Engineer: The target is a general stress protein from Salinicoccus: MKPFIRLYKDQDVFQQAVDTLINNDVNRSDIYILSYDYDYTKEIVSKMGINTAGVIEMGVKESIKATLEDKDTTMRKQFQDFGFSEDEAERYATSSNEGETVLIVTNNTDLEKYLD

The starting nanobody, numbered sequentially along its chain, is: QVQLVESGGGLVQAGGSLRLACIASGRTPNINVVAWFRQAPGKEREFVAAIFWIGGSTYYGESVKGRFTISRDNAKNTVYLQMNRLKPEDTAVYFCAALQFLFYLSGDEDDYDFWGQGTQVTVSS

Modelled complex:
């Protein structure tokens, strides 16, 4: 089943959306933030007890002889692992890289009624 | 608190296979990378393999590439290391380690947030 997804340009609006879901009995363990903003991601995870996804920063240290796949490929694989189609995964990965904060909620249905 | 527990170690003849498991327990983890390291007596800890928790991308040290396969089972909060065509040089204590928030491949043990206690693998000639 494809998860629920919303993209937010405003971090305060994102946080209000998460609050609304929690107040309507959505399990925190089913809620994911995907953001390029490392400090905000850590803050929200700590404050709200939800999960993180996405690729904020990738790297390989000198002691490891490995070739990383590029960040876009890793991001698309993550969206597909959530259950999105290949086309959806590419589109959402692009929006995330352009600075939007992504809300993903698994194992829930009919969440549109709680959010604008 | 996240706890990592390794299992599946033991004694095997050269050319044989073993499958290690790393089970994560505790509160819902924000773990992005799980890695396997190994340490033979008198040697430094060596990076073996890593997997990104979501997306499933895998990475291998040169000495094990083609012989070892890392995989995950998110439903069981478990990462596996399938070790095939084992050699006496693979004899070591194998550790799993986990990193929160970032997707770094690192051979430096200080870069990982959580560590298991290790499981012994012995490959006889």
């Amino acid at each position: 089943m494809k998860p629920f997804i919303r993209l937010y340009k405003d971090q305060d609006v994102f946080q209000q959306a998460v609050d609304t879901l929690i107040n309507n009995d959505v399990n925190r363990s089913d809620i994911y933030i995907l953001s390029y903003d490392y400090d905000y991601t850590k803050e929200i995870v700590s404050k709200m007890g939800i999960n993180t996804a996405g690729v904020i920063e990738m790297g390989v240290k000198e002691s490891i002889k490995a070739t990383l796949e590029d960040k876009d490929t890793t991001m698309r694989k993550q969206f597909q692992d959530f259950g999105f189609s290949e086309d959806e995964a590419e589109r959402y990965a692009t929006s995330s890289n352009e600075g939007e904060t992504v809300l993903i909620v698994t194992n829930n249905t009919d969440l549109e009624k709680y959010l604008d | 608190q996240v706890q990592l527990v390794e299992s599946g170690g033991g004694l095997v003849q050269a050319g044989g296979s073993l499958r290690l498991a790393c089970i994560a327990s505790g509160r819902t983890p924000n773990i992005n990378v799980v890695a396997w390291f190994r340490q033979a007596p008198g040697k430094e800890r060596e990076f073996v393999a890593a997997i990104f928790w979501i997306g499933g991308s895998t990475y291998y040290g040169e000495s094990v590439k083609g012989r070892f396969t890392i995989s995950r089972d998110n439903a069981k909060n478990t990462v596996y290391l399938q070790m095939n065509r084992l050699k006496p040089e693979d004899t070591a204590v194998y550790f799993c380690a986990a990193l929160q928030f970032l997707f770094y491949l690192s051979g430096d043990e200080d870069d990982y947030d959580f560590w298991g206690q290790g499981t012994q693998v012995t490959v006889s000639s």

Analyst: All structures and binding effects here are computed estimates, untested by experiment.

Engineer: Would S106D be a step backward for this binder?

Analyst: No, the prediction is more like standing still. In CDR3, serine only grazes the target's K61 and I64. Aspartate rests against K61, while the binder's D108 gains a salt bridge to that lysine and its F52 meets target I56. The added contacts bring no clear benefit, so S106 stays.

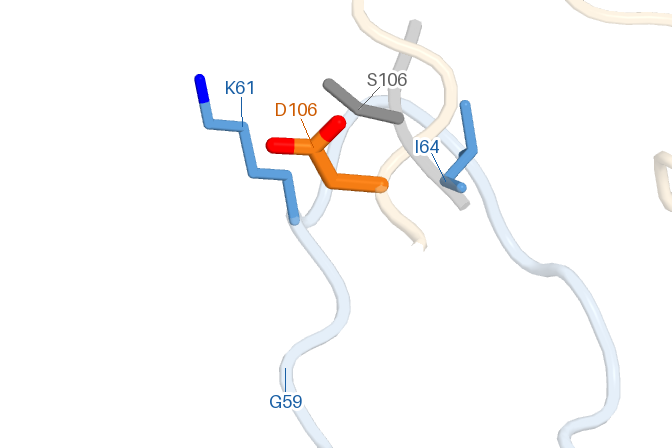
Close-up of S106D with the old side chain in gray, the new one in orange, and target residues G59, K61 and I64 in blue. Dashes in these pictures mark polar contacts in a single prediction; only those that persist from model to model count as bonds in the text.

Engineer: Imagine the starting design with N32H+S57H+F103R. How would its affinity compare?

Analyst: Predicted affinity is lower, and the complex cannot be modeled reliably. Originally, the binder's N32 skims target T52, S57 hydrogen-bonds to target E69, and F103 lies against target G54 and V55 while pairing backbones with E57. Losing the serine's bond or putting a charge in the ring's place could hurt, but the effects cannot be separated.

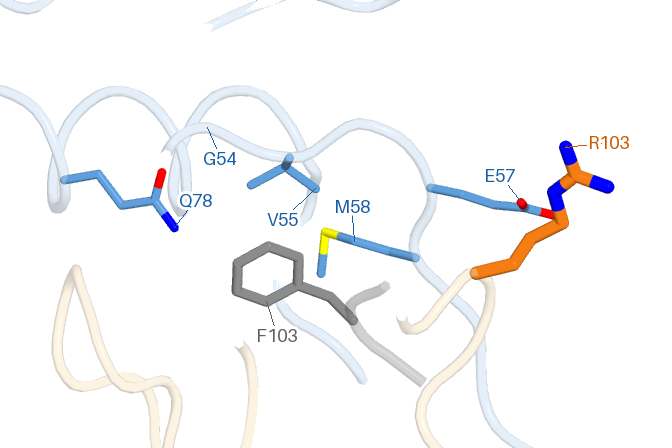
Close-up of F103R laid onto the earlier design's pose, with target G54, V55, E57, M58 and Q78.

Engineer: Tell me whether F52S affects how the binder binds.

Analyst: It seems to: predicted binding weakens, and no dependable pose emerges. This CDR2 phenylalanine leans on the target's T74. Serine is much smaller and polar, so it probably leaves empty the space that the ring fills.

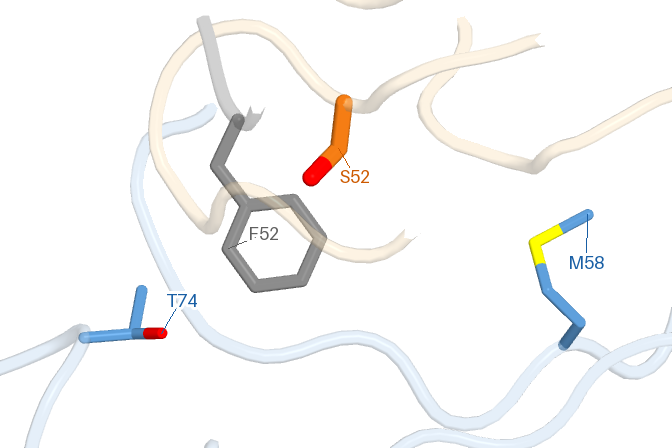
Close-up of F52S with target M58 and T74.

Engineer: Is S57K+L102I+F103N an upgrade over the best design so far?

Analyst: No, it's a predicted downgrade, with the binder's placement uncertain. It changes the serine bonded to target E69, the CDR3 leucine against target Y38, and the ring over target G54 and V55. Lysine might seem a natural partner for E69, but any benefit fails to show in this combination. We keep the starting design.

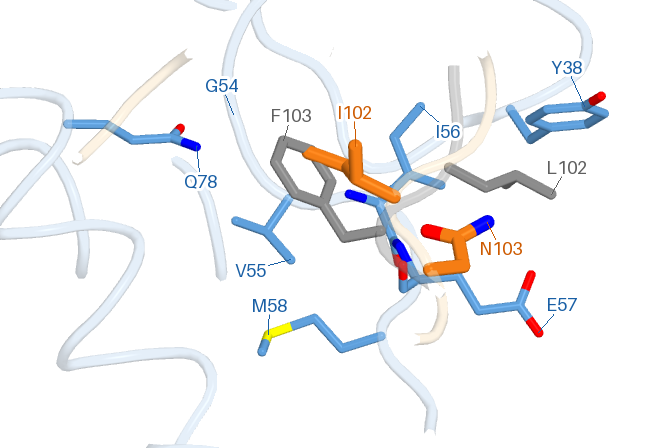
Close-up of F103N and L102I laid onto the earlier design's pose, with target Y38, G54, V55 and E57 among those drawn.

Engineer: Does P29T+I54Q+L105A reduce affinity for the target?

Analyst: Yes, it is expected to, and the models settle on no convincing arrangement. The binder's P29 hardly reaches target N51, but I54 nestles against target Q78 and F82, with a backbone hydrogen bond to Q78, and L105 covers target I64 and L68. Making one hydrophobic side chain polar and shortening another plausibly strips away useful burial.

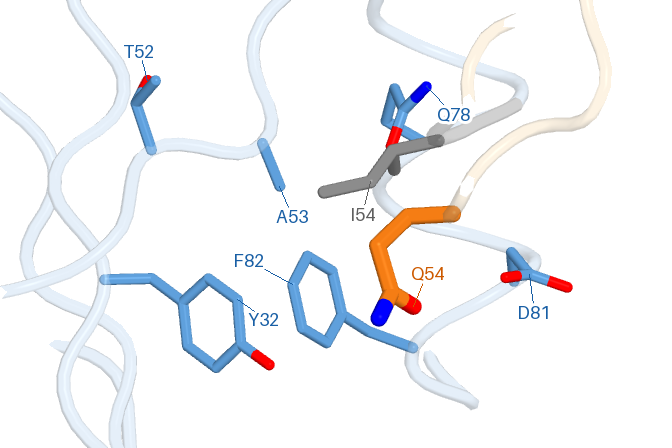
Close-up of I54Q with target Y32, Q78, D81 and F82 among those drawn.

Engineer: Does N32Q+F52Y+Y104K weaken the interaction?

Analyst: No, the modeled interaction tightens, making this the best design so far. In CDR1, the longer Q32 makes fuller contact with target T52. Y52 keeps a ring against target T74, while K104 only brushes target I56 and E57, where tyrosine rested on E57. The binder's I54 loses its backbone bond to target Q78, and L105 leaves target L68. Glutamine's reach may help, though this variant cannot assign credit.

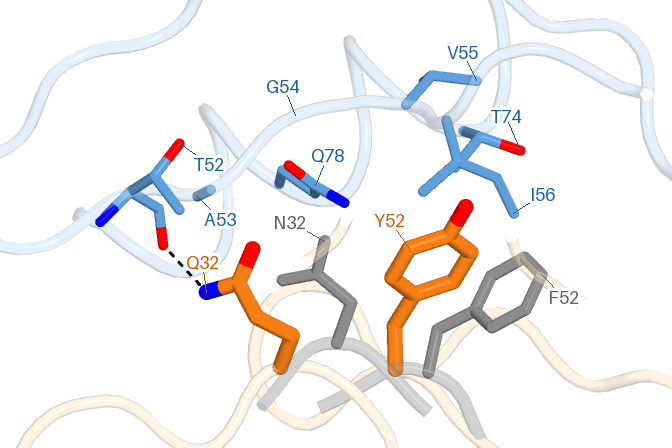
Close-up of F52Y and N32Q with target T52, I56 and T74 among those drawn.

Engineer: Would F103D+K104Y+L105V be a step backward from there?

Analyst: Yes, predicted binding worsens. D103 replaces a now loosely engaged ring, hydrogen-bonding to target Y38 and forming a salt bridge with K42. Y104 spreads over target E57 through G59, and the binder's I54 and D111 gain contacts with target A53 and K61, respectively. However, V105 gives up leucine's hold on target I56. That loss, or the cost of pulling aspartate out of water, may outweigh the gains.

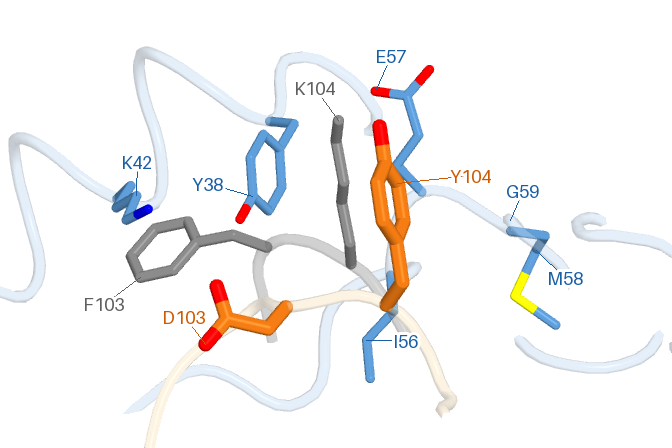
Close-up of F103D and K104Y with target Y38, K42 and E57 through G59 among those drawn.

Engineer: Imagine the best design so far with only G55V added. How would its affinity compare?

Analyst: Computed affinity is far lower, and there is no trustworthy pose. The backbone of this CDR2 glycine hydrogen-bonds to the target's D81. A branched side chain may crowd the target helix there, or disfavor a backbone bend that glycine adopts easily.

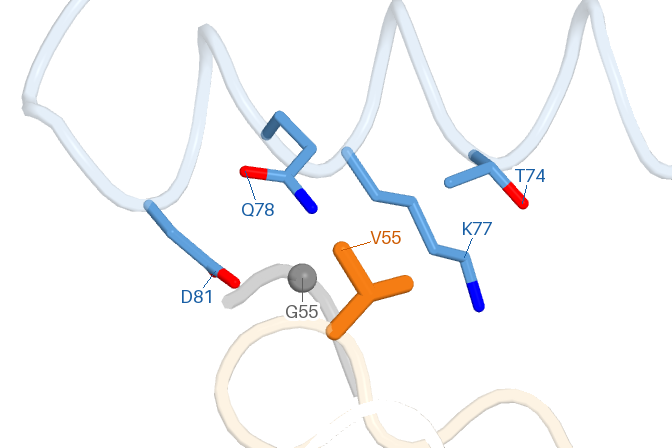
Close-up of G55V with target T74, K77, Q78 and D81.

Engineer: Tell me whether going back with Y52F affects binding.

Analyst: It seems to: binding is predicted to weaken. Phenylalanine still meets target T74 and adds V55, while the binder's F103 and K104 gain contact with target T41 and E57, respectively. Those contacts don't explain the decline, but the single replacement suggests that the hydroxyl is useful. Y52 stays.

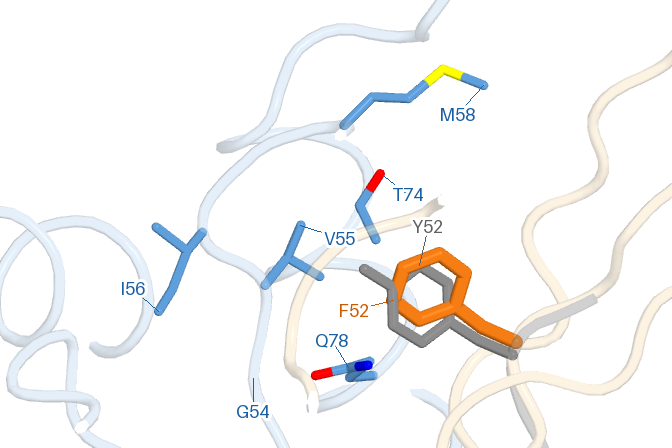
Close-up of Y52F with target V55, I56 and T74 among those drawn.

Engineer: Is P29S+T58Y+Y59F+S106T an upgrade?

Analyst: Yes, it's a predicted upgrade, and all four carry forward. The binder's S29 hydrogen-bonds to target N51, which proline could not do. In CDR2, F59 moves from tyrosine's contact with target L68 onto M58, I64 and A66, a nonpolar patch suited to a plain ring. Position 58 stays peripheral, and T106 reaches target K61. The binder's K104 also settles against target E57 and G59, and L105 pairs backbones with E57. The gain belongs to the set as a whole.

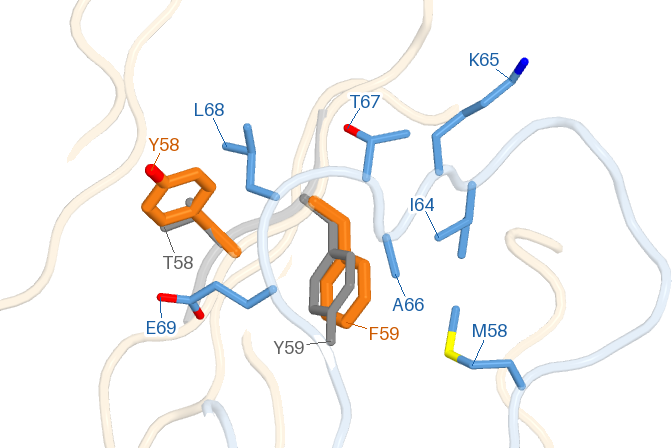
Close-up of Y59F and T58Y with target M58, I64, A66 and L68 among those drawn.

Engineer: Does Y52G+L102G+K104Y+L105V reduce affinity?

Analyst: Yes, predicted affinity drops sharply, and the docking becomes unreliable. In the best design so far, Y52 touches target V55, I56 and T74 and hydrogen-bonds to the I56 backbone, offering a role for its hydroxyl. L102 sits against target Y38 and T41, while K104 and L105 run along target E57 through G59. The glycines remove two substantial side chains and probably loosen both loops, though the other replacements may contribute.

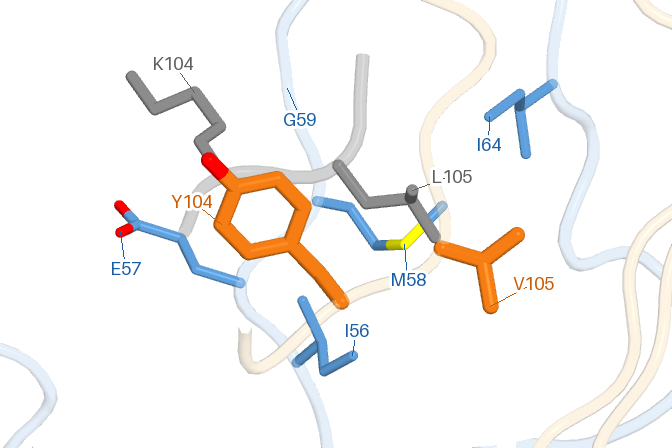
Close-up of L105V and K104Y laid onto the earlier design's pose, with target I56 through G59 and I64.

Engineer: Does V33I weaken the interaction?

Analyst: No, the interaction is predicted to tighten, so this becomes the best design so far. Both side chains at this CDR1 position contact the target's I56. Isoleucine keeps valine's branching and adds one carbon, which probably makes a snugger hydrophobic fit against the same partner.

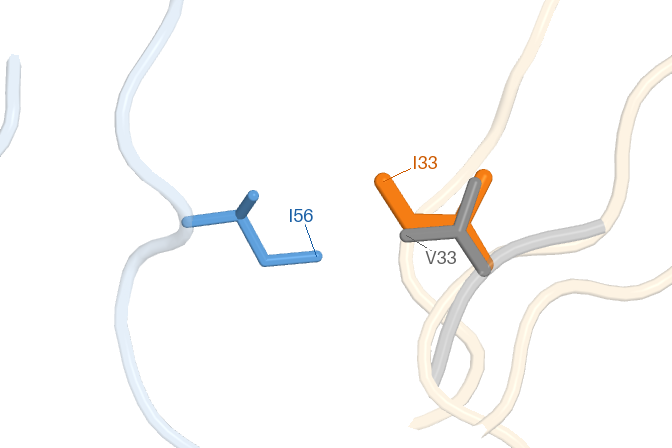
Close-up of V33I with target I56.

Engineer: Would Y58T be a step backward?

Analyst: Yes, modeled binding worsens. The binder's tyrosine only skirts target T67, L68 and E69, and threonine keeps just a faint touch on T67. Such light contacts explain little; the ring may shelter the interface edge or support CDR2. We keep Y58.

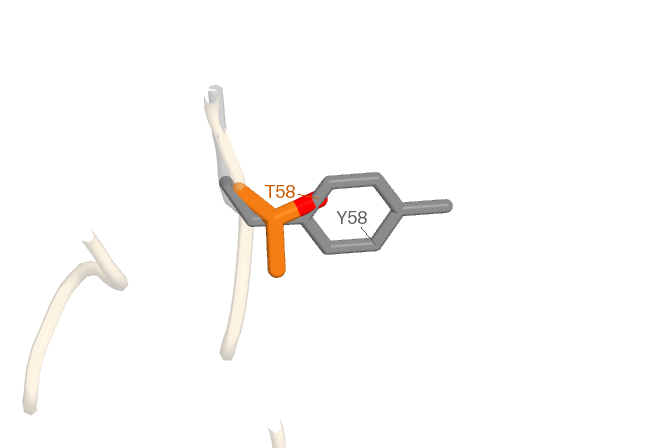
Close-up of Y58T, with no target residue near enough to be drawn.

Engineer: Imagine adding I33L+Y52L+F59H+F101G. How would affinity compare?

Analyst: Expected affinity is much lower, with no well-defined complex. The binder's I33 and Y52 both meet target I56, F59 covers target M58, I64, T67 and L68, and F101 rests on target V45. L52 cannot make tyrosine's hydrogen bond, H59 is more polar, and G101 has no side chain to bury. Several supports probably fail together.

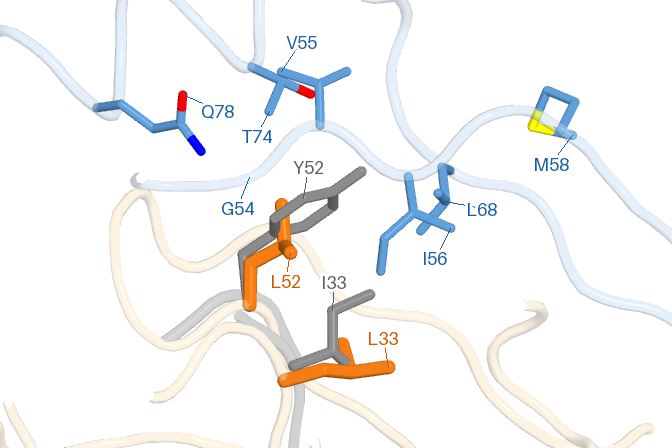
Close-up of Y52L and I33L with target I56, M58 and T74 among those drawn.

Engineer: Tell me whether L105V alone affects binding.

Analyst: It seems to: predicted binding weakens. Valine still touches target I56 and M58, but leucine's backbone hydrogen bonds to target E57, G59 and V60 disappear, as does the contact between the binder's K104 and target E57. A shorter side chain, branched nearer the backbone, may shift CDR3 out of alignment with this loop.

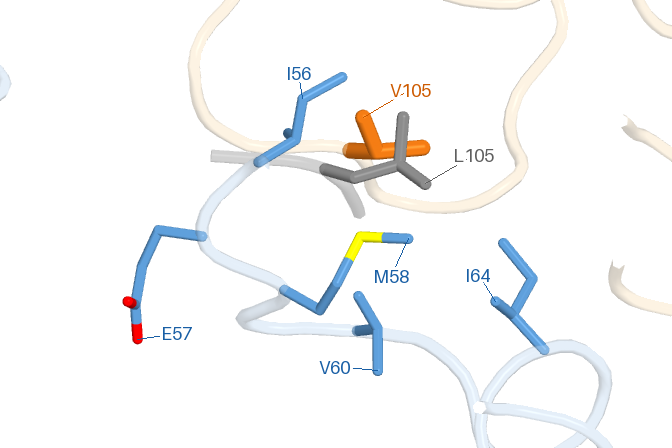
Close-up of L105V with target I56, E57, M58, V60 and I64.

Engineer: Is S29N an upgrade?

Analyst: No, it's a predicted downgrade. The binder's serine hydrogen-bonds to target N51, whereas asparagine bonds to the backbone of the target's own S29. Both are polar, so the shorter serine probably has the better geometry for this spot.

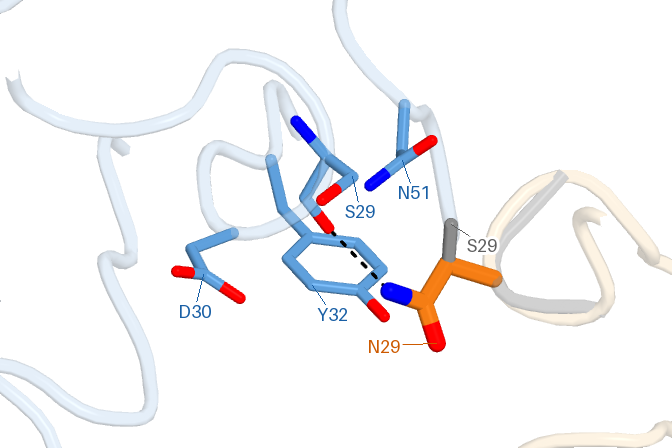
Close-up of S29N with target S29, D30, Y32 and N51.

Engineer: Does G55R reduce affinity?

Analyst: Yes, the predicted reduction is large, and no credible pose remains. Glycine's backbone bonds to target D81, and arginine might seem able to add a salt bridge there. Yet it fares badly, as valine does, suggesting that space or backbone shape matters more than charge at this position.

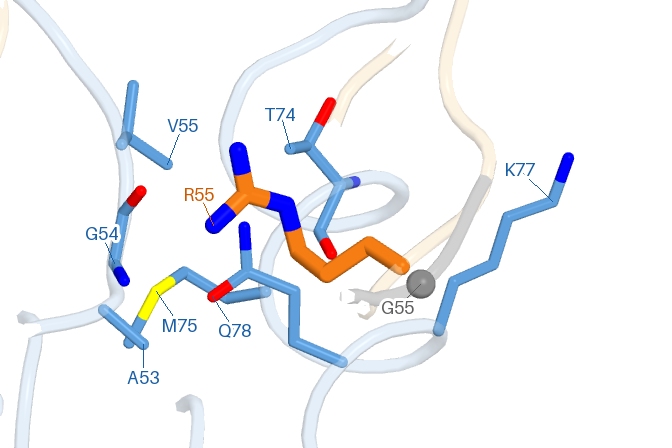
Close-up of G55R laid onto the earlier design's pose, with target T74, K77 and Q78 among those drawn.

Engineer: Which design is best overall?

Analyst: The one carrying P29S+N32Q+V33I+F52Y+T58Y+Y59F+Y104K+S106T. It has a confidently modeled interface and is predicted to bind far better than the start. Its sequence is: QVQLVESGGGLVQAGGSLRLACIASGRTSNIQIVAWFRQAPGKEREFVAAIYWIGGSYFYGESVKGRFTISRDNAKNTVYLQMNRLKPEDTAVYFCAALQFLFKLTGDEDDYDFWGQGTQVTVSS

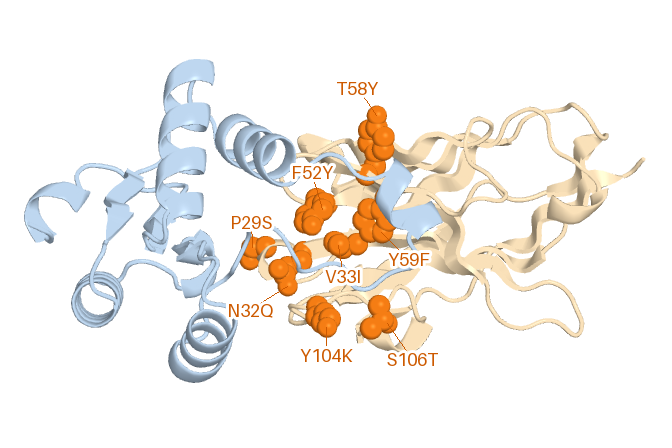
The whole final complex, with the target in pale blue, the binder in pale orange, and side chains that differ from the start as orange spheres.

Engineer: What does this target want from a binder?

Analyst: The predictions favor a close hydrophobic fit around the target's I56 and M58, together with hydrogen bonds to that loop's backbone. On the binder, that means isoleucine at 33, tyrosine at 52 for both ring and hydroxyl, and leucine at 105, whose backbone pairs with target E57, G59 and V60. They also favor glycine at 55 beside target D81, a short polar serine at 29 for target N51, and tyrosine at 58 despite its light contact.

Other binder positions are supported by modeled contacts or combined replacements only. Nonpolar F59 and F47 cover target I64, I54 meets target F82, and F101 and F103 meet target V45 and K42. Q32 reaches target T52 and I56, K104 lies along target E57, S57 bonds to target E69 and T74, and framework R72 and N74 engage target D81.

The predictions argue against adding bulk at binder position 55, losing the ring or hydroxyl at 52, shortening L105, or removing several hydrophobic side chains at once. They also caution against choosing replacements for charge pairing alone, since the variants that gain salt bridges here bring no predicted improvement.